# Antibody Fv design against a Mop domain-containing protein

Target, Mop domain-containing protein: MTIKAINVRNQFKGVIKEIVEGEVVSEIDVQTASGIVTSVITTRSVRDLELRVGSEVIAFVKSTEVSIAKL

Starting Fv, numbered sequentially along each chain: VH: QVHLVQSGAEVKEPGSSVTVSCKASGGSLRAYITSWVRQAPGQGLEWMGGISVRNDSTTSAQRFQGRVTFTADESTTTVYMDLSSLRSDDTAVYYCARSVAIAEIDDSEVYWSYFFSWGQGTLVTVSS VL: EIVMTQSPATLSLSSGERATLSCRASRSVDTSLAWYQQKPGQAPRLLIYDASNRATGFSARFAGSGSGTEFTLTISSLQSEDSAIYYCQQYYSSSPLTFGQGTKVEIK

All structures and effects here are computed, from a model's assessment of the predicted interface, and none is measured.

Step 1. Light-chain p.Tyr92Trp + p.Ser95Arg changes CDR-L3 residues that graze target Ala5 and Ile6, and Thr2, respectively. Predicted affinity is essentially unchanged, so the starting design remains the parent sequence. Trp92 packs against target Asn7 and Arg95 brushes Ile3, apparently to little net effect.

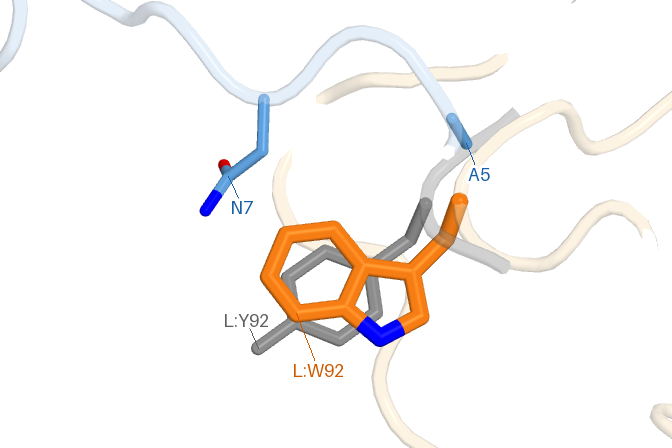
Light-chain p.Tyr92Trp near target Ala5 and Asn7, with the old side chain gray, the new one orange and target residues blue. These views use one predicted model apiece and draw its polar contacts as dashes; the discussion ignores those that don't recur across predictions.

Step 2. Heavy-chain p.Ala101Leu + p.Glu109Ile + p.Tyr111Leu accompanies light-chain p.Thr56Phe. Ala101 grazes target Leu49, Tyr111 hydrogen-bonds to target Lys62, and the others make no stable contact. The variant is predicted to bind worse and is dropped. The model cannot place it reliably, so contacts offer no explanation.

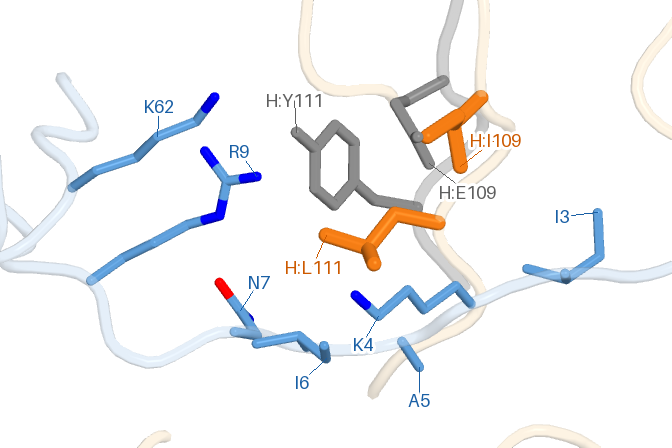
Heavy-chain p.Glu109Ile + p.Tyr111Leu with target Ile3 to Asn7, Arg9 and Lys62.

Step 3. Heavy-chain p.Glu109Arg + light-chain p.Ser94Asn replaces residues with no lasting hold on the target. The result scores level with the parent sequence, which stays. Asn94 hydrogen-bonds to the backbone of target Ile3, but Arg109 brings positive charge near target Lys62, and the effects may cancel.

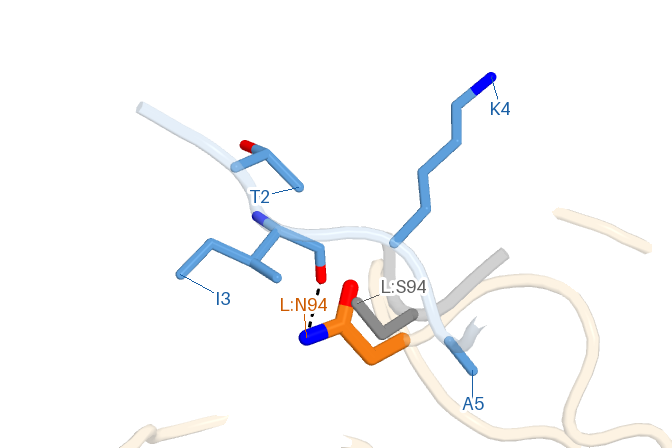
Light-chain p.Ser94Asn beside target Thr2 to Ala5.

Step 4. Heavy-chain p.Trp112Tyr + light-chain p.Ser94Val alters CDR-H3 and CDR-L3 where neither makes a stable contact. The pair is predicted to boost binding and is carried forward. Tyr112 packs on target Ile3 and forms backbone hydrogen bonds with Lys4 and Ile6, while Val94 lies against target Ile3 and Lys4. Together they probably secure the target's N-terminal strand, pairing with its backbone and covering its nonpolar surface.

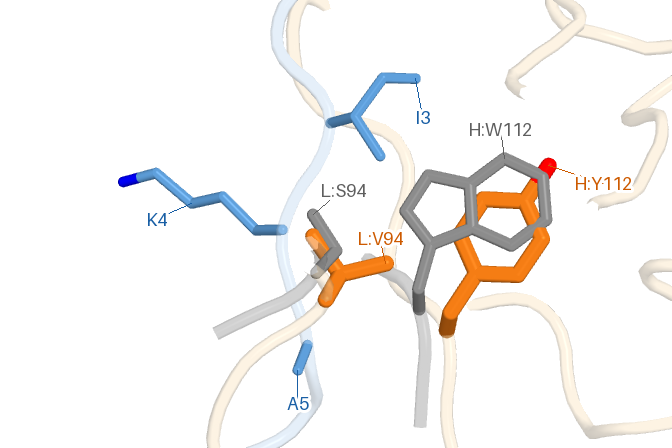
Heavy-chain p.Trp112Tyr + light-chain p.Ser94Val with target Ile3, Lys4 and Ala5.

Step 5. Heavy-chain p.Ile105Phe + p.Ser108Asp + p.Tyr112Trp comes with light-chain p.Val94Ser. Ile105 packs on target Val40, Ile41 and Thr42, Ser108 pairs with the backbone of target Thr2, and the others hold the N-terminal strand. Predicted affinity decreases, and the set is discarded. Phe105 still finds hydrophobic partners, but the binder shifts and the other mutated positions disengage, suggesting that the strand is the main loss.

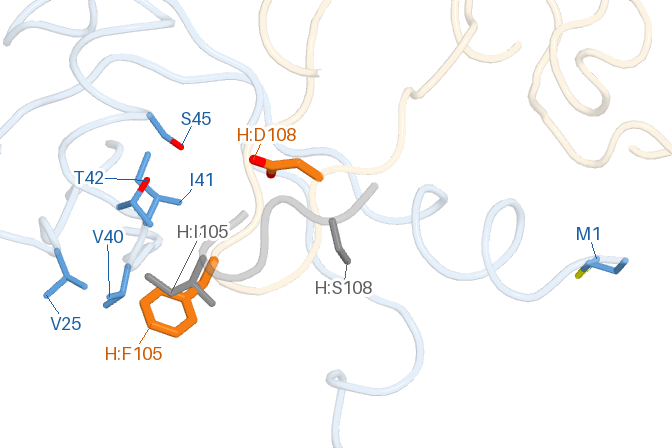
Heavy-chain p.Ile105Phe + p.Ser108Asp with target Met1, Val25, Val40 to Thr42 and Ser45.

Step 6. Heavy-chain p.Asn55Phe + p.Ser57Ala + p.Tyr112Met joins light-chain p.Tyr92Leu. On the target, Asn55 packs on Met1, Ser57 skims Met1 and Ile3, Tyr112 holds the strand, and Tyr92 packs and hydrogen-bonds at Asn7. This is a poorer predicted binder and is not kept. Met112 retains the backbone pairing, but it and light-chain Val94 no longer pack on target Ile3, and Leu92 lacks the hydrogen bond. Exposing Ile3 may be part of the cost.

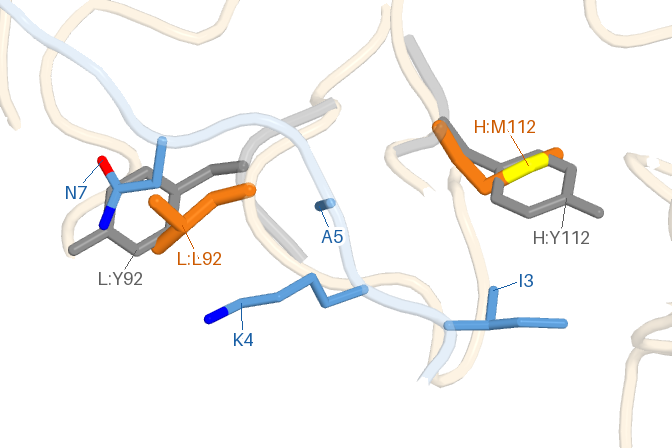
Heavy-chain p.Tyr112Met + light-chain p.Tyr92Leu with target Ile3 to Ala5 and Asn7.

Step 7. Heavy-chain p.Arg54Leu is paired with light-chain p.Val94Ser. Arg54, in CDR-H2, engages a target helix through a hydrogen bond to Ser45, a salt bridge to Asp48 and packing on Leu49; Val94 covers target Ile3 and Lys4. The pair is predicted to diminish binding and is dropped. Leu54 keeps only the Leu49 packing, Ser94 makes glancing contacts, and the binder moves. Heavy-chain Arg30 now bridges to target Asp48, apparently without making up the loss.

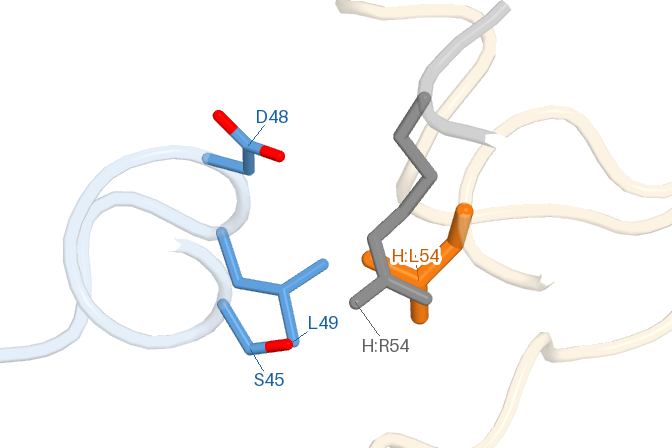
Heavy-chain p.Arg54Leu facing target Ser45, Asp48 and Leu49.

Step 8. Heavy-chain p.Val100Tyr + light-chain p.Tyr92Ser replaces a valine that brushes target Ile6 and the tyrosine on target Asn7. The variant scores below the parent sequence, which stays. Tyr100 finds no stable partner, and Ser92 only grazes target Ala5. Serine is probably too small to cover Asn7 as the ring does.

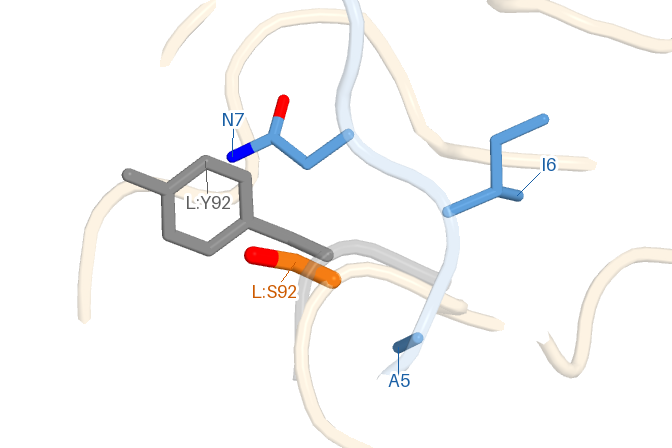
Light-chain p.Tyr92Ser beside target Ala5, Ile6 and Asn7.

Step 9. Heavy-chain p.Ile105Leu + light-chain p.Val94Ser changes the residues on target Val40 to Thr42 and on Ile3 and Lys4, respectively. It is predicted to bind worse and is set aside. Leu105 keeps target Val40 and Ile41, Ser94 hardly reaches the strand, and heavy-chain Arg54 loses its salt bridge. Each return to Ser94 has accompanied a decline, which suggests that valine's packing matters here, though it is never tested alone.

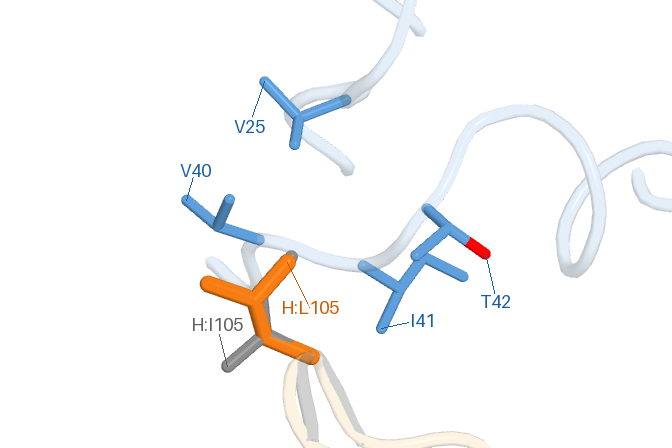
Heavy-chain p.Ile105Leu with target Val25 and Val40 to Thr42.

Step 10. Heavy-chain p.Arg54Gly + p.Ser57Ala removes the arginine on the target helix and trims a serine that skims target Met1 and Ile3. Predicted affinity decreases sharply, and the pair is discarded. No reliable binding position emerges. Loss of the arginine is the likelier cause, since glycine offers neither its charge nor its packing and also loosens the loop.

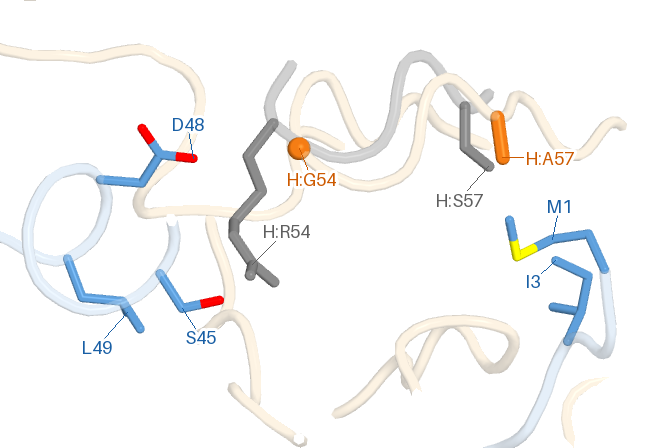
Heavy-chain p.Arg54Gly + p.Ser57Ala with target Met1, Ile3, Ser45, Asp48 and Leu49.

Step 11. Heavy-chain p.Asn55Tyr + light-chain p.Tyr92Trp enlarges the residues on target Met1 and Asn7, respectively. The variant is a poorer predicted binder and is not kept. Both rings pack on the same partners, but the hydrogen bond to Asn7 disappears and heavy-chain Ala103 leaves target Leu49. The extra bulk seems to add little while disturbing nearby contacts.

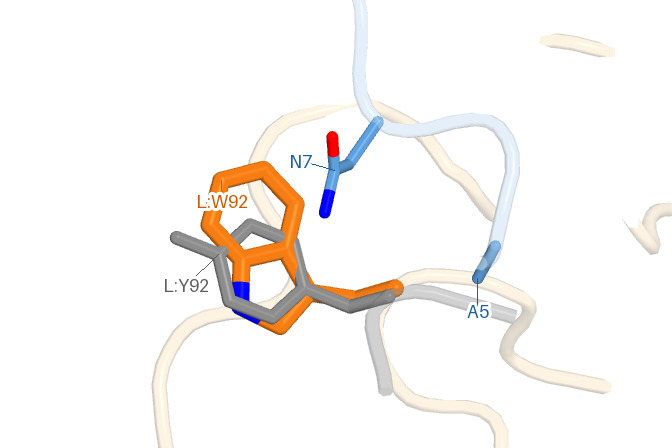
Light-chain p.Tyr92Trp near target Ala5 and Asn7.

Step 12. Heavy-chain p.Ser108Asp + light-chain p.Ser32Asp puts acids in place of serines that hydrogen-bond to the target backbone at Thr2 and Ile6, respectively. This is predicted to diminish binding, so the parent sequence stays. Asp108 keeps the backbone pairing, but Asp32 loses its bond, as does light-chain Tyr92 with target Asn7. A carboxylate may be ill suited to the uncharged target stretch from Ile6 to Val8.

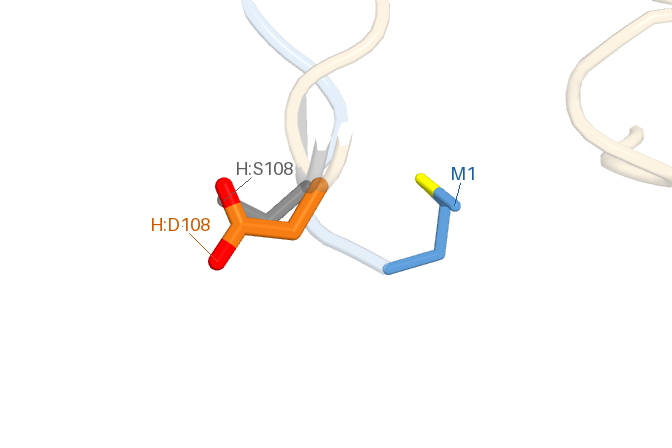
Heavy-chain p.Ser108Asp near target Met1.

Step 13. Heavy-chain p.Glu104Tyr + light-chain p.Ser93Gly changes a glutamate salt-bridged to target Lys62 and a serine grazing target Ala5. The result scores far below the parent sequence and is dropped. Tyr104 packs on Lys62 without balancing its charge, and Gly93 only skims the strand. The binder shifts and loses contacts with target Met1, Thr2 and Ile6, so the salt bridge may help position CDR-H3, though glycine's flexibility could also contribute.

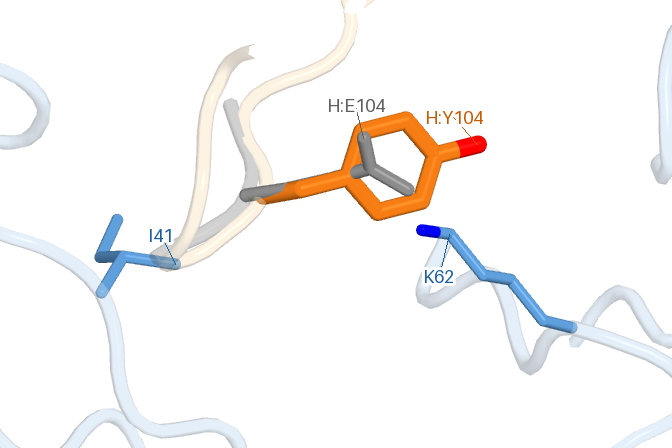
Heavy-chain p.Glu104Tyr with target Ile41 and Lys62.

Step 14. Light-chain p.Asn53Glu + p.Ser95Leu alters CDR-L2 and CDR-L3 residues that lack stable contacts. Predicted affinity increases, and this becomes the parent sequence. Leu95 packs along target Ile3, Lys4 and Ala5, while Glu53 just reaches target Lys13. Light-chain Tyr91 and Ser93 now pair with the strand's backbone, although light-chain Ser32 and Tyr92 lose their hydrogen bonds. Leucine's nonpolar cover plausibly settles CDR-L3 against the strand.

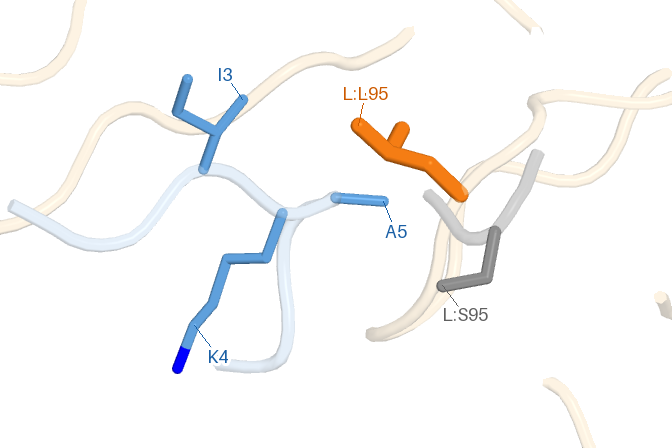
Light-chain p.Ser95Leu along target Ile3, Lys4 and Ala5.

Step 15. Heavy-chain p.Val110Ala accompanies light-chain p.Ser32Ala. Val110 packs on target Met1 and Ile3 and pairs with the backbone of Thr2 and Lys4; Ser32 grazes target Ile6. The variant is predicted to bind much worse and is discarded. Both alanines make only faint contact, and heavy-chain Ser108 also loses its backbone pairing. Valine's branched side chain favors an extended conformation and probably holds this part of CDR-H3 in register.

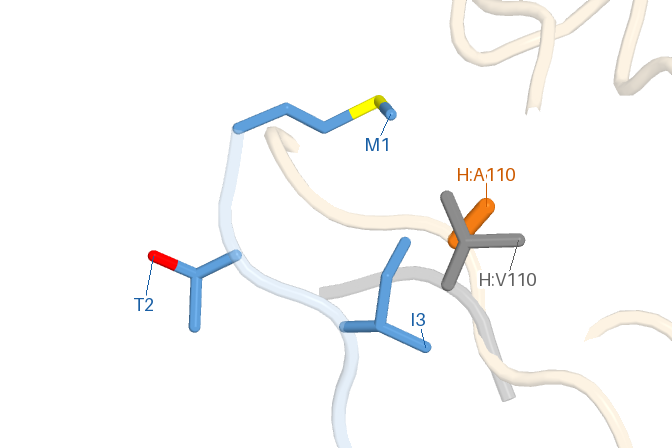
Heavy-chain p.Val110Ala beside target Met1, Thr2 and Ile3.

Step 16. Heavy-chain p.Ser28Tyr + p.Glu104Ala + p.Tyr112Phe joins light-chain p.Tyr91Phe. Ser28 packs and hydrogen-bonds at target Glu50, Glu104 bridges to target Lys62, and both tyrosines pack and pair with the strand. This is a far poorer predicted binder and is not kept. Phe112 preserves the tyrosine's contacts, but Tyr28 and Phe91 keep only their packing. Ala104 cannot form the salt bridge, and packing on target Val40 to Thr42 weakens, again pointing to Glu104 without isolating it.

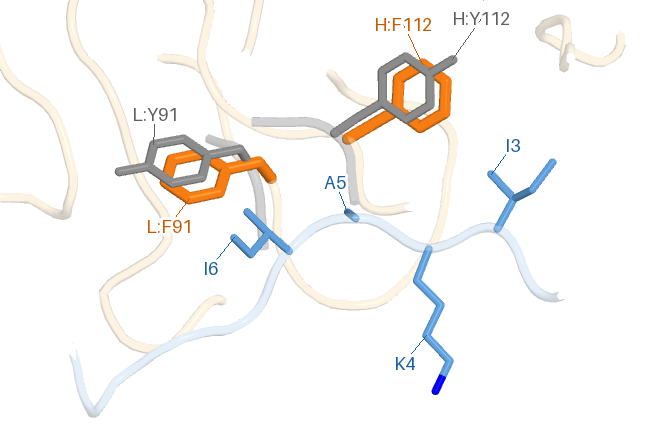
Heavy-chain p.Tyr112Phe + light-chain p.Tyr91Phe with target Ile3 to Ile6.

Step 17. Heavy-chain p.Ile105Leu + p.Ser108Arg comes with light-chain p.Asp30Trp + p.Ser93Asn. On the target, Ile105 covers Val40 to Thr42, Asp30 bridges to Arg9, and Ser108 and Ser93 pair with the backbone at Thr2 and at Ala5 and Ile6, respectively. The set is predicted to boost binding and is kept. Both pairings survive, and Asn93 adds packing and a hydrogen bond at target Asn7. Trp30 packs on target Arg9, which also gains a hydrogen bond from light-chain Tyr92. These additions may outweigh the lost salt bridge and Leu105's narrower contact, now limited to target Ile41.

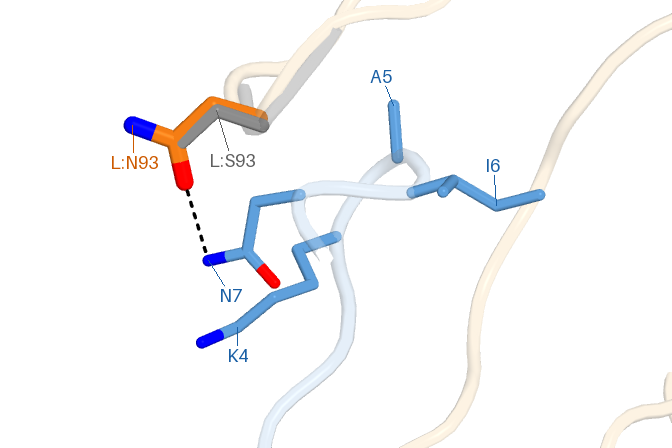
Light-chain p.Ser93Asn with target Lys4 to Asn7.

The best design combines steps 4, 14 and 17. It scores far above the starting design, with a moderately confident predicted interface.

Final sequence: VH: QVHLVQSGAEVKEPGSSVTVSCKASGGSLRAYITSWVRQAPGQGLEWMGGISVRNDSTTSAQRFQGRVTFTADESTTTVYMDLSSLRSDDTAVYYCARSVAIAELDDREVYYSYFFSWGQGTLVTVSS VL: EIVMTQSPATLSLSSGERATLSCRASRSVWTSLAWYQQKPGQAPRLLIYDASERATGFSARFAGSGSGTEFTLTISSLQSEDSAIYYCQQYYNVLPLTFGQGTKVEIK

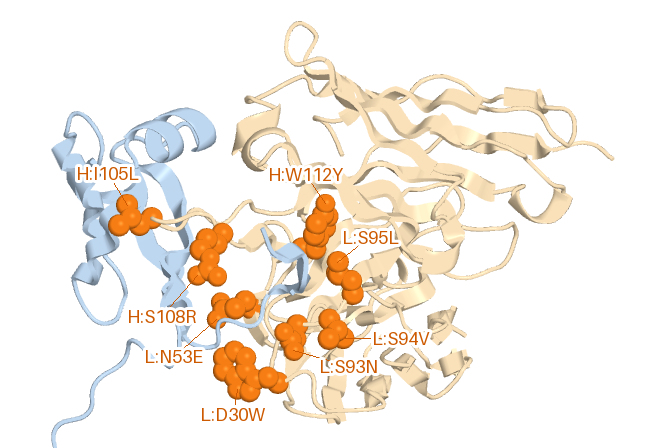
The final complex, with the target pale blue, the binder pale orange and side chains that differ from the start as orange spheres.

The predictions favor a binder that holds the target's N-terminal strand with both CDR3 loops. Backbone pairing comes from heavy-chain positions 108, 110 and 112 and light-chain positions 91 and 93. Nonpolar cover for target Ile3 comes from heavy-chain Val110 and Tyr112 and light-chain Leu95, with light-chain Val94 helpful at least before Leu95 arrives. Target Asn7 and Arg9 suit the aromatic and hydrogen-bonding side chains of light-chain Trp30, Tyr92 and Asn93.

Elsewhere, the predictions favor arginine at heavy-chain 54 for target Ser45 and Asp48, an acid at heavy-chain 104 for target Lys62, and aliphatic residues at heavy-chain 102, 103 and 105 for target Phe60, Leu49 and Ile41. They disfavor removing those charges, shrinking heavy-chain Val110 or light-chain Tyr92, and placing aromatics at heavy-chain 55 or an acid at light-chain 32. Every step combines mutations, so these single-position preferences remain inferences.